# Side-chain substitutions in a minibinder against ribonuclease P protein

A surface crowded with arginine and lysine poses a problem of both charge and shape: its side chains are positive, but also long and flexible, with hydrocarbon stems that a partner can cover. The target here, the protein component of ribonuclease P from Alphaproteobacteria, presents such a surface. Every structure and outcome below is computed, and no binding has been measured.

Target sequence: MTRPAVERLKRRAEFVALSRAKRSTAQPGLVLQAAKRRDLPGPTRPGLTDNAVRIGFTASKKVGGAVQRNRAKRRLRAIADEVLVPHAKSGVDFVLIARAGTLDRRFDDLRTDMEKAMKRLKVWTISDDRNTTPNAHQPSRQDGRGSSE

Starting binder, 75 residues: HHLSEEEKRRKLRMLYEDFEEEMEDLVDDARSKVRKALESGKDVEEKLAKIFRKFEKNVAIMESDYYEARRKILQ

Predicted complex (target, then binder):
Amino acid sequence: MTRPAVERLKRRAEFVALSRAKRSTAQPGLVLQAAKRRDLPGPTRPGLTDNAVRIGFTASKKVGGAVQRNRAKRRLRAIADEVLVPHAKSGVDFVLIARAGTLDRRFDDLRTDMEKAMKRLKVWTISDDRNTTPNAHQPSRQDGRGSSE
Amino acid sequence: HHLSEEEKRRKLRMLYEDFEEEMEDLVDDARSKVRKALESGKDVEEKLAKIFRKFEKNVAIMESDYYEARRKILQ
């Protein structure tokens, strides 16, 4: 069992498309947007594999200046690496949006936020060590996790 | 607690990619502020000096964050 490949959404058109899909939920530490990959406007997008996880990250201006927004996005990338990628429903594109509270929220609470958001949008898959998420090529848990300090 | 060598490599690649994206964001932010200062036509030299000092500070912070994250991965 291998960890799915991850592709970063970077183009403005991709972020606009996910916002227009109107499938989002807000949690205290993040906003999750999701859309079926095939429902996005334009041609079918290439992925590394059919089961690749595609994620974009952005930050609200309410988070602060450029450094604060970068730090908030790092926290979300760590949460996504740990929680979203291993549980993501196939064929769905995601955007995570940092909020004013993202920097100050405990990392354990961000984990809970991520899980709740995914379950609310029905994009959570049940996972265990043997079925969906061997961690052979997982993006870093520690480099962006912010540790439980 | 201990990462395998493959996990360390994966986390380092992610760290490098994130650093590159964040540097692009800092540069874009500074360029936008420079453009606005030049368009204002008022106190331009003072505004530019503040923009460049802030940019240097932001880069130093991001470099510090990068080395701290790298150290944690390599522990």

The binder meets the target with two helices. Each candidate carries substitutions in the binder and is compared with the template, the best design up to that point. The template stays the same unless a replacement is stated.

## Glutamate in place of Arg10

Arg10, on the first helix, forms a salt bridge with target Asp81 but lies near the like charge of target Arg3. The predicted call on glutamate here: worse.

Glu10 only grazes target Val6. The binder moves, and although Glu17 finds target Lys10, Met14, Glu21 and Asp65 all give up contacts. Relieving the repulsion apparently does not pay for these losses.

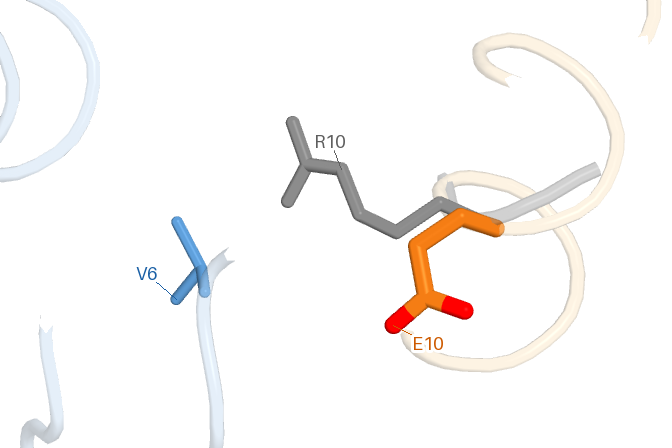
Glutamate in place of Arg10 near target Val6, with the old binder laid onto the new pose; close-ups show the old side chain gray, the new one orange and target residues blue. Only one of the repeated predictions is pictured each time, with dashes for its possible hydrogen bonds; some don't hold up in repeat predictions, and the text doesn't count them.

## Aspartate in place of Glu7, histidine in place of Glu22

Both are on the first helix. Glu7 has no lasting contact, while Glu22 rests on target Asn70 and pairs with target Arg74 and Arg77. With both substitutions, the modelled complex seems about as tightly bound.

Asp7 stays free, and His22 keeps only the Asn70 contact. In the adjusted pose, Glu17 and the Met14 backbone engage Arg77, perhaps offsetting the lost bridges.

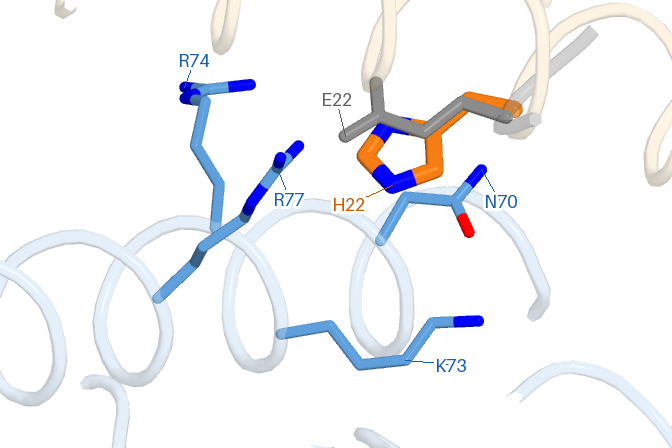
Histidine in place of Glu22, with target Asn70, Lys73, Arg74 and Arg77.

## Lysine in place of Arg10, histidine in place of Glu22

This candidate alters the partner of target Asp81 and the partner of target Arg74 and Arg77. Versus the template, it is predicted to bind far worse.

No reliable pose emerges. His22 is tolerated in the previous candidate, so Lys10 or the combination may be responsible.

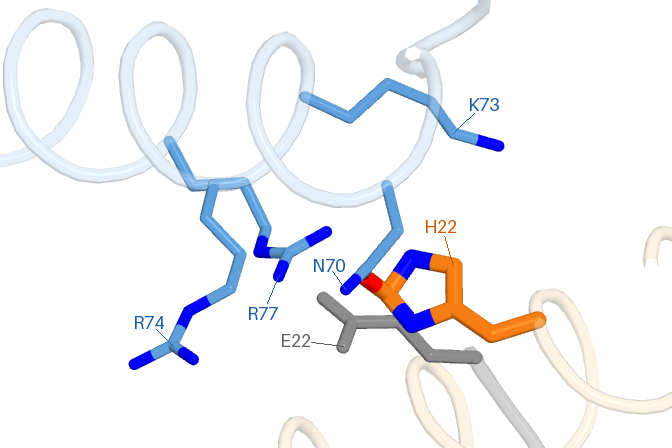
Histidine in place of Glu22, shown beside target Asn70, Lys73, Arg74 and Arg77.

## Serine in place of Glu21, tyrosine in place of Asp65

Glu21 pairs with target Arg8. Asp65, on the second helix, bridges to target Arg71 and Arg74 and lies against the latter. These substitutions are predicted to reduce affinity.

Ser21 just brushes target Lys73, and Tyr65 covers Arg74 without a charge to offer. Losing salt bridges from both helices is a plausible cause.

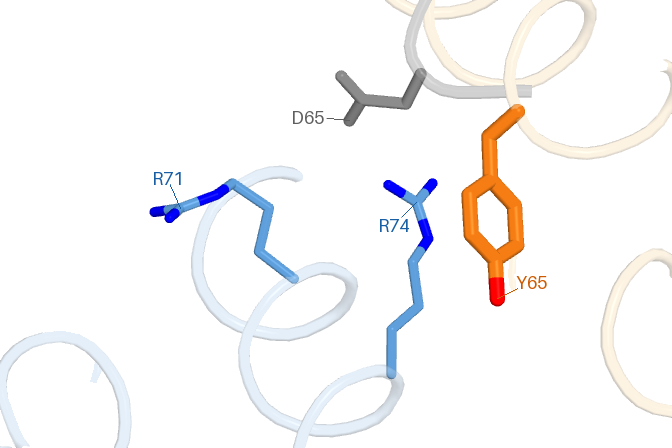
Tyrosine in place of Asp65, with target Arg71 and Arg74.

## Arginine in place of Lys11, proline in place of Leu26

On the first helix, Lys11 grazes target Asp81 and Leu26 sits against target Ala66. In the model, this variant should bind less tightly than the template.

Arg11 finds no partner, Pro26 hardly reaches Ala66, and the binder repositions. Proline lacks the amide hydrogen that a helix needs, making it the likelier culprit, though it is not tested alone.

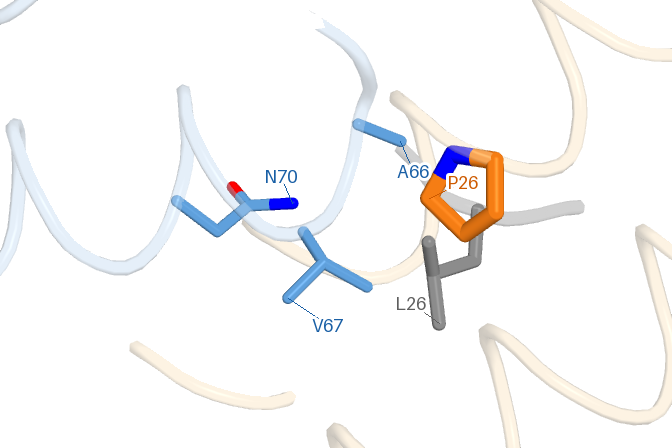
Proline in place of Leu26, with target Ala66, Val67 and Asn70.

## Leucine in place of Lys72

Lys72, near the end of the second helix, makes no consistent target contact. The computed call on leucine: worse.

Leu72 makes none either, yet the binder moves and Met14, Glu21 and Leu26 lose contacts. Nothing local explains this.

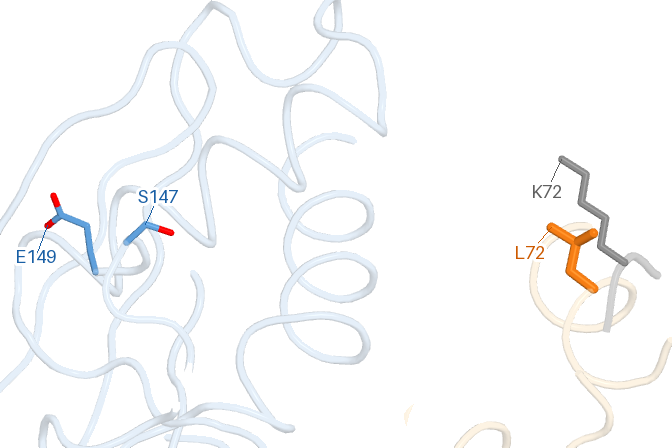
Leucine in place of Lys72, with target Ser147 and Glu149.

## Glutamine in place of Glu22

Glu22 lies on target Asn70 and bridges to target Arg74 and Arg77. With glutamine, the modelled complex seems far more loosely bound.

Gln22 keeps the Asn70 contact but not the bridges, and Met14 and Leu26 slip off the target. Since the shape hardly changes, the loss probably reflects charge removed with nothing to compensate.

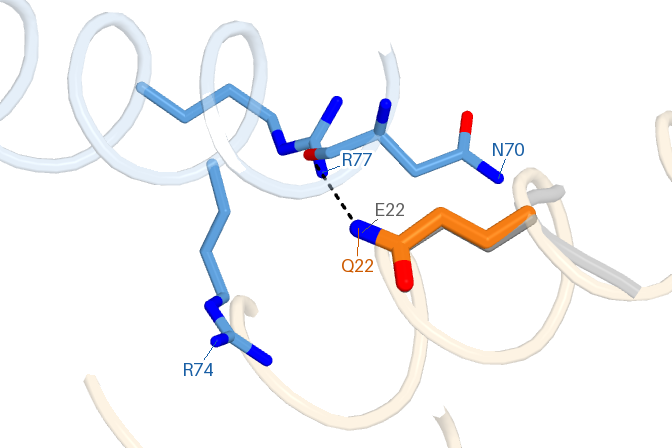
Glutamine in place of Glu22, with target Asn70, Arg74 and Arg77.

## Leucine in place of Met14, methionine in place of Glu22, valine in place of Leu26

Along the first helix, Met14 leans on target Arg77, Glu22 pairs with target Arg74 and Arg77, and Leu26 covers target Ala66. Versus the template, the candidate is expected to bind far worse.

Leu14 settles on target Asp81, Met22 holds only target Asn70, and the shorter Val26 scarcely meets Ala66. Lost bridges and thinner packing may both contribute.

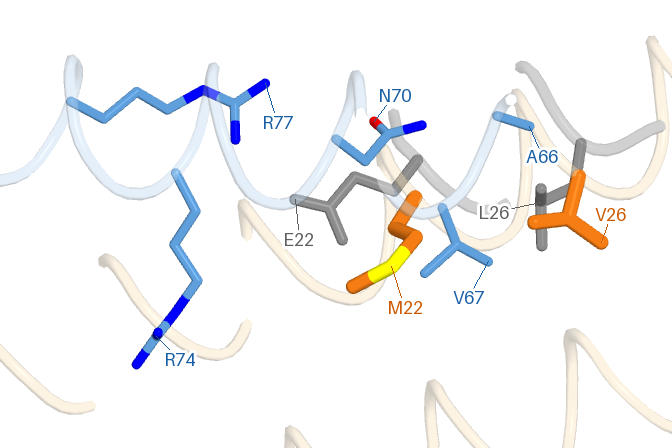
Methionine in place of Glu22 and valine in place of Leu26, with target Ala66, Val67, Asn70, Arg74 and Arg77.

## Glutamine in place of Glu21, tyrosine in place of Ile61

Glu21 bridges to target Arg8, and Ile61, on the second helix, lightly touches target Val67 and Arg71. The pair is predicted to reduce affinity sharply.

The binder cannot be placed with confidence. The missing charge or the bulky ring could each be at fault.

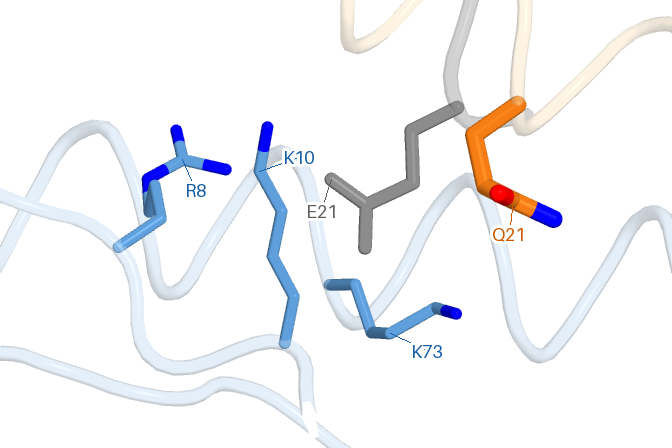
Glutamine in place of Glu21, with target Arg8, Lys10 and Lys73.

## Aspartate in place of Lys11, asparagine in place of Leu15

Lys11 skims target Asp81, and Leu15, a turn further along, has no regular partner. By prediction, this variant should bind less tightly.

Asp11 is unengaged, while Asn15 hydrogen-bonds to target Arg74. The binder rearranges, and the new bond seemingly fails to repay contacts lost by Arg10, Met14 and Glu21.

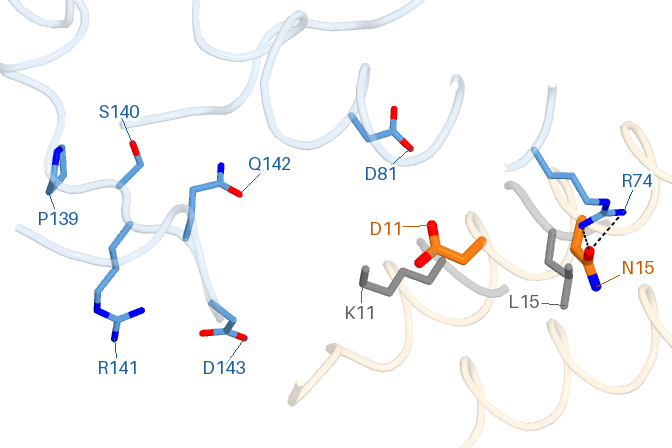
Aspartate in place of Lys11 and asparagine in place of Leu15, with target Arg74, Asp81 and Pro139 through Asp143.

## Tyrosine in place of Arg10, leucine in place of Met14

Arg10 pairs with target Asp81, and Met14 rests on target Arg77. The predicted call on these substitutions: worse.

Tyr10 lies on target Val6 and Leu14 on target Arg8, while Leu26 leaves target Ala66. Packing against the target's strand may draw the helix away from its other contacts.

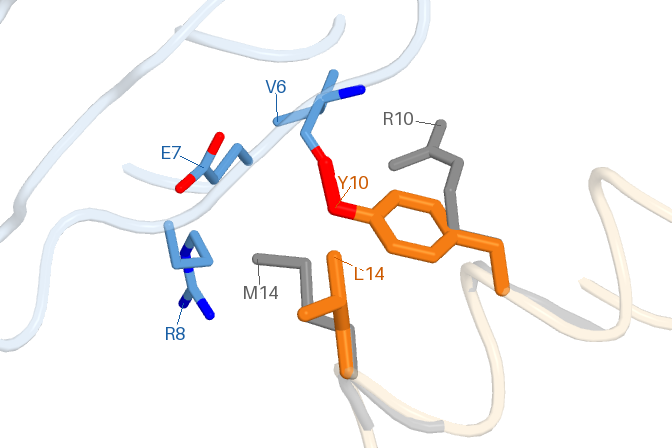
Tyrosine in place of Arg10 and leucine in place of Met14, with target Val6, Glu7 and Arg8 and the old binder laid onto the new pose.

## Tyrosine in place of Glu22, glutamate in place of Met62 and Asp65

Glu22 bridges to target Arg74 and Arg77. On the second helix, Met62 grazes target Asn70, and Asp65 pairs with target Arg71 and Arg74. With these substitutions, the modelled complex seems more tightly bound, and the candidate becomes the template.

Tyr22 spreads across target Asn70, Lys73, Arg74 and Arg77, with a backbone hydrogen bond involving Asn70 and another hydrogen bond to Arg77. Glu62 hydrogen-bonds to Asn70 and bridges to Arg74, against which Glu65 lies. As the binder resettles, Glu21 trades target Arg8 for Lys73 and Arg77, Glu17 gains target Lys10, and Arg10 releases target Asp81.

The ring seems to cover the basic side chains while neighboring acids take over charge pairing. No substitution can claim the gain alone.

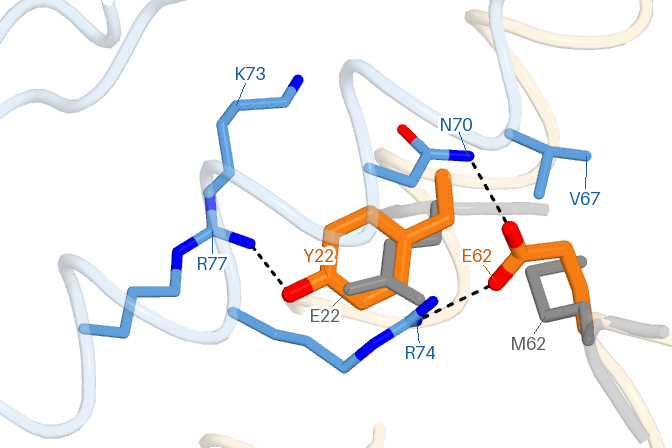
Tyrosine in place of Glu22 and glutamate in place of Met62, with target Val67, Asn70, Lys73, Arg74 and Arg77.

## Asparagine in place of Asp25, isoleucine in place of Val34

On the first helix, Asp25 pairs with target Lys73, and Val34 has no steady contact. Versus the template, this candidate is predicted to bind better, and it takes over as template.

Asn25 hydrogen-bonds to target Asn70, while Ile34 stays off the interface. Tyr22, Leu26 and Ile61 lose some packing. With Glu21 already serving Lys73, an amide may be more useful here than another acid, although Ile34 could contribute indirectly.

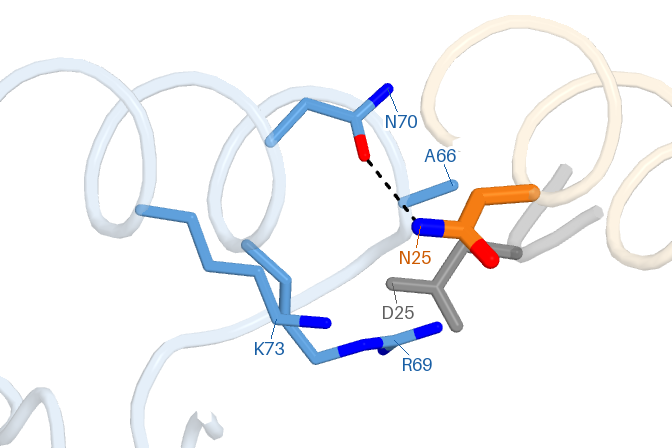
Asparagine in place of Asp25, with target Ala66, Arg69, Asn70 and Lys73.

## Asparagine in place of Asp18, serine in place of Asp29, isoleucine in place of Glu65

Asp18, on the first helix, bridges to target Arg8 and Arg77. Asp29 rests on target Ala66, and Glu65 on target Arg74. Together, the substitutions are predicted to reduce affinity greatly.

No dependable pose results. Removing three acids probably weakens attraction to the basic surface.

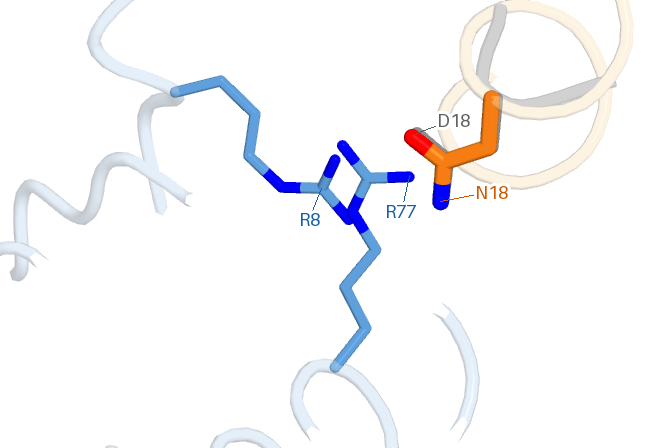
Asparagine in place of Asp18, with target Arg8 and Arg77 and the variant laid onto the earlier design's pose.

## Glutamate in place of Asp18

Asp18 pairs with target Arg8 and Arg77 and lies against the latter. In the model, the glutamate variant should bind far less tightly.

Glu18 retains the Arg8 bridge and still touches Arg77, but no longer pairs with it. The extra methylene likely carries the carboxylate beyond the spot that serves both arginines.

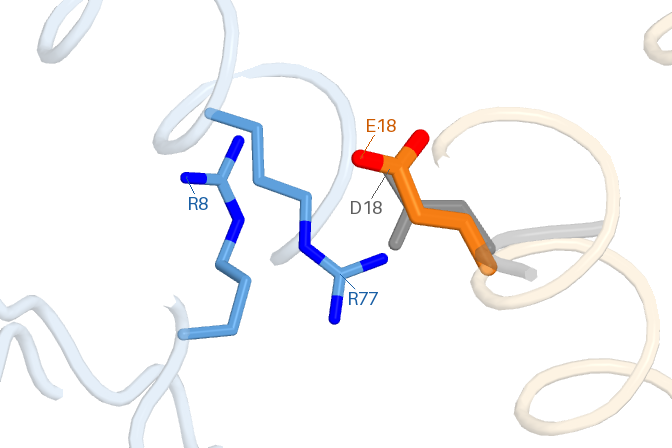
Glutamate in place of Asp18, with target Arg8 and Arg77.

## Glutamine in place of Leu26

In this template, Leu26 only skims target Ala66, Val67 and Asn70. The computed call on glutamine: far worse.

Gln26 grazes Ala66 alone. The binder moves, Arg10 returns to target Asp81, Glu17 loses target Lys10, and Tyr22 loses its backbone bond with Asn70. Even light nonpolar contact here may help seat the helix.

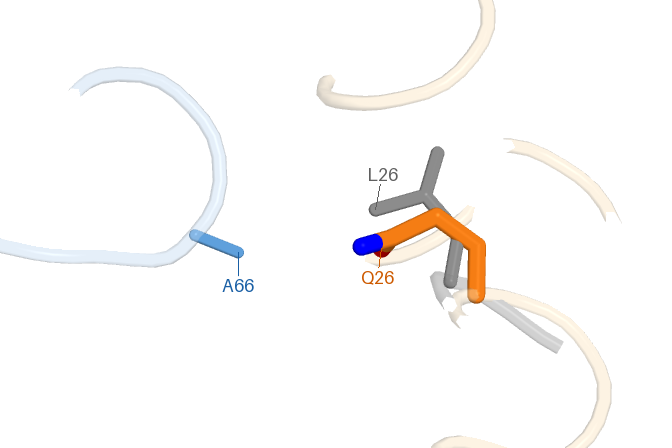
Glutamine in place of Leu26, with target Ala66 and the old binder laid onto the new pose.

## Alanine in place of Tyr22, arginine in place of Glu65

Tyr22 covers target Asn70, Arg74 and Arg77, and Glu65 also lies on Arg74. With both replaced, the modelled complex seems much more loosely bound.

The prediction settles on no trustworthy pose. Alanine removes the ring, and arginine brings a like charge toward Arg74; either could be costly.

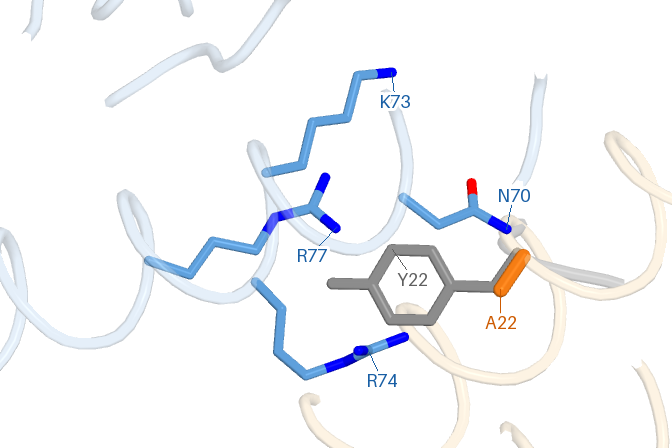
Alanine in place of Tyr22, with target Asn70, Lys73, Arg74 and Arg77 and the variant laid onto the earlier design's pose.

## Aspartate in place of Asn58

Asn58, on the second helix, rests against target Val67. Versus the template, aspartate is predicted to bind better, and this candidate becomes the template.

Asp58 keeps that contact and forms no salt bridge itself. Elsewhere, Leu26 regains its hold on target Ala66, and Asp29 bonds to the Ala66 backbone and pairs with target Arg69. The added negative charge may draw this end of the binder closer.

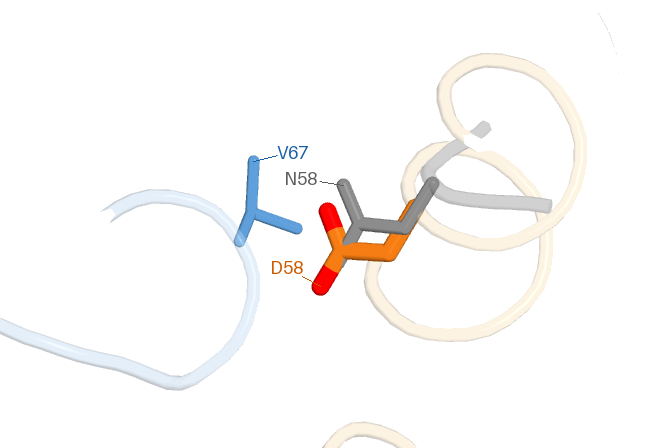
Aspartate in place of Asn58, with target Val67.

## Aspartate in place of Glu65

Glu65 now both lies against target Arg74 and forms a salt bridge with it. Aspartate, compared with the template, is predicted to reduce affinity.

Asp65 keeps the bridge but loses the packing, suggesting that glutamate's longer stem matters in this pose.

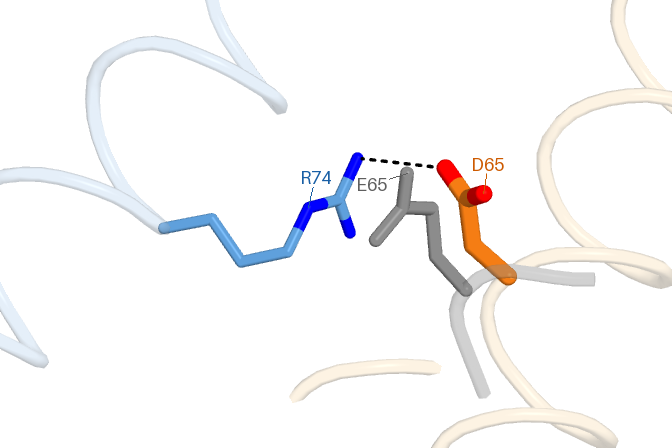
Aspartate in place of Glu65, with target Arg74.

## The resulting design

The best design overall is the Asp58 candidate, which also carries Tyr22, Asn25, Ile34, Glu62 and Glu65. Its interface is modelled with confidence, and it is predicted to bind far better than the starting binder.

Final sequence: HHLSEEEKRRKLRMLYEDFEEYMENLVDDARSKIRKALESGKDVEEKLAKIFRKFEKDVAIEESEYYEARRKILQ

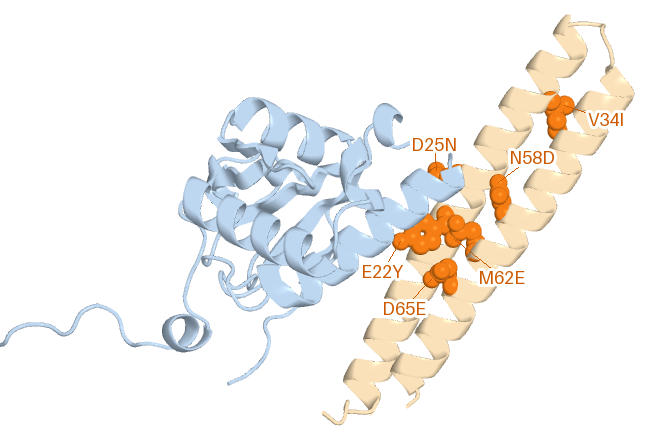
The whole final complex, with the target pale blue, the binder pale orange and side chains that differ from the start as orange spheres.

## What this target wants from a binder

The predictions favor acids of the right length arranged around an aromatic center. Binder Tyr22 covers target Asn70, Arg74 and Arg77, supported by Glu62, which engages Asn70 and Arg74. Position 18 prefers a short aspartate between target Arg8 and Arg77, whereas position 65 prefers the longer glutamate along Arg74. Binder Glu17, Glu21 and Asp29 pair with the surrounding lysines and arginines, and Asn25 offers an amide to Asn70.

At the nonpolar patch formed by target Ala66 and Val67, the models favor binder Leu26 and Ile61, with Asp58 alongside. At the other end, binder Met14 rests on target Val6.

The predictions argue against removing an interface acid without a compensating contact, shrinking Tyr22, or putting a polar residue or proline at position 26. They also caution against treating aspartate and glutamate as interchangeable, since the same charge at a different reach can cost a contact.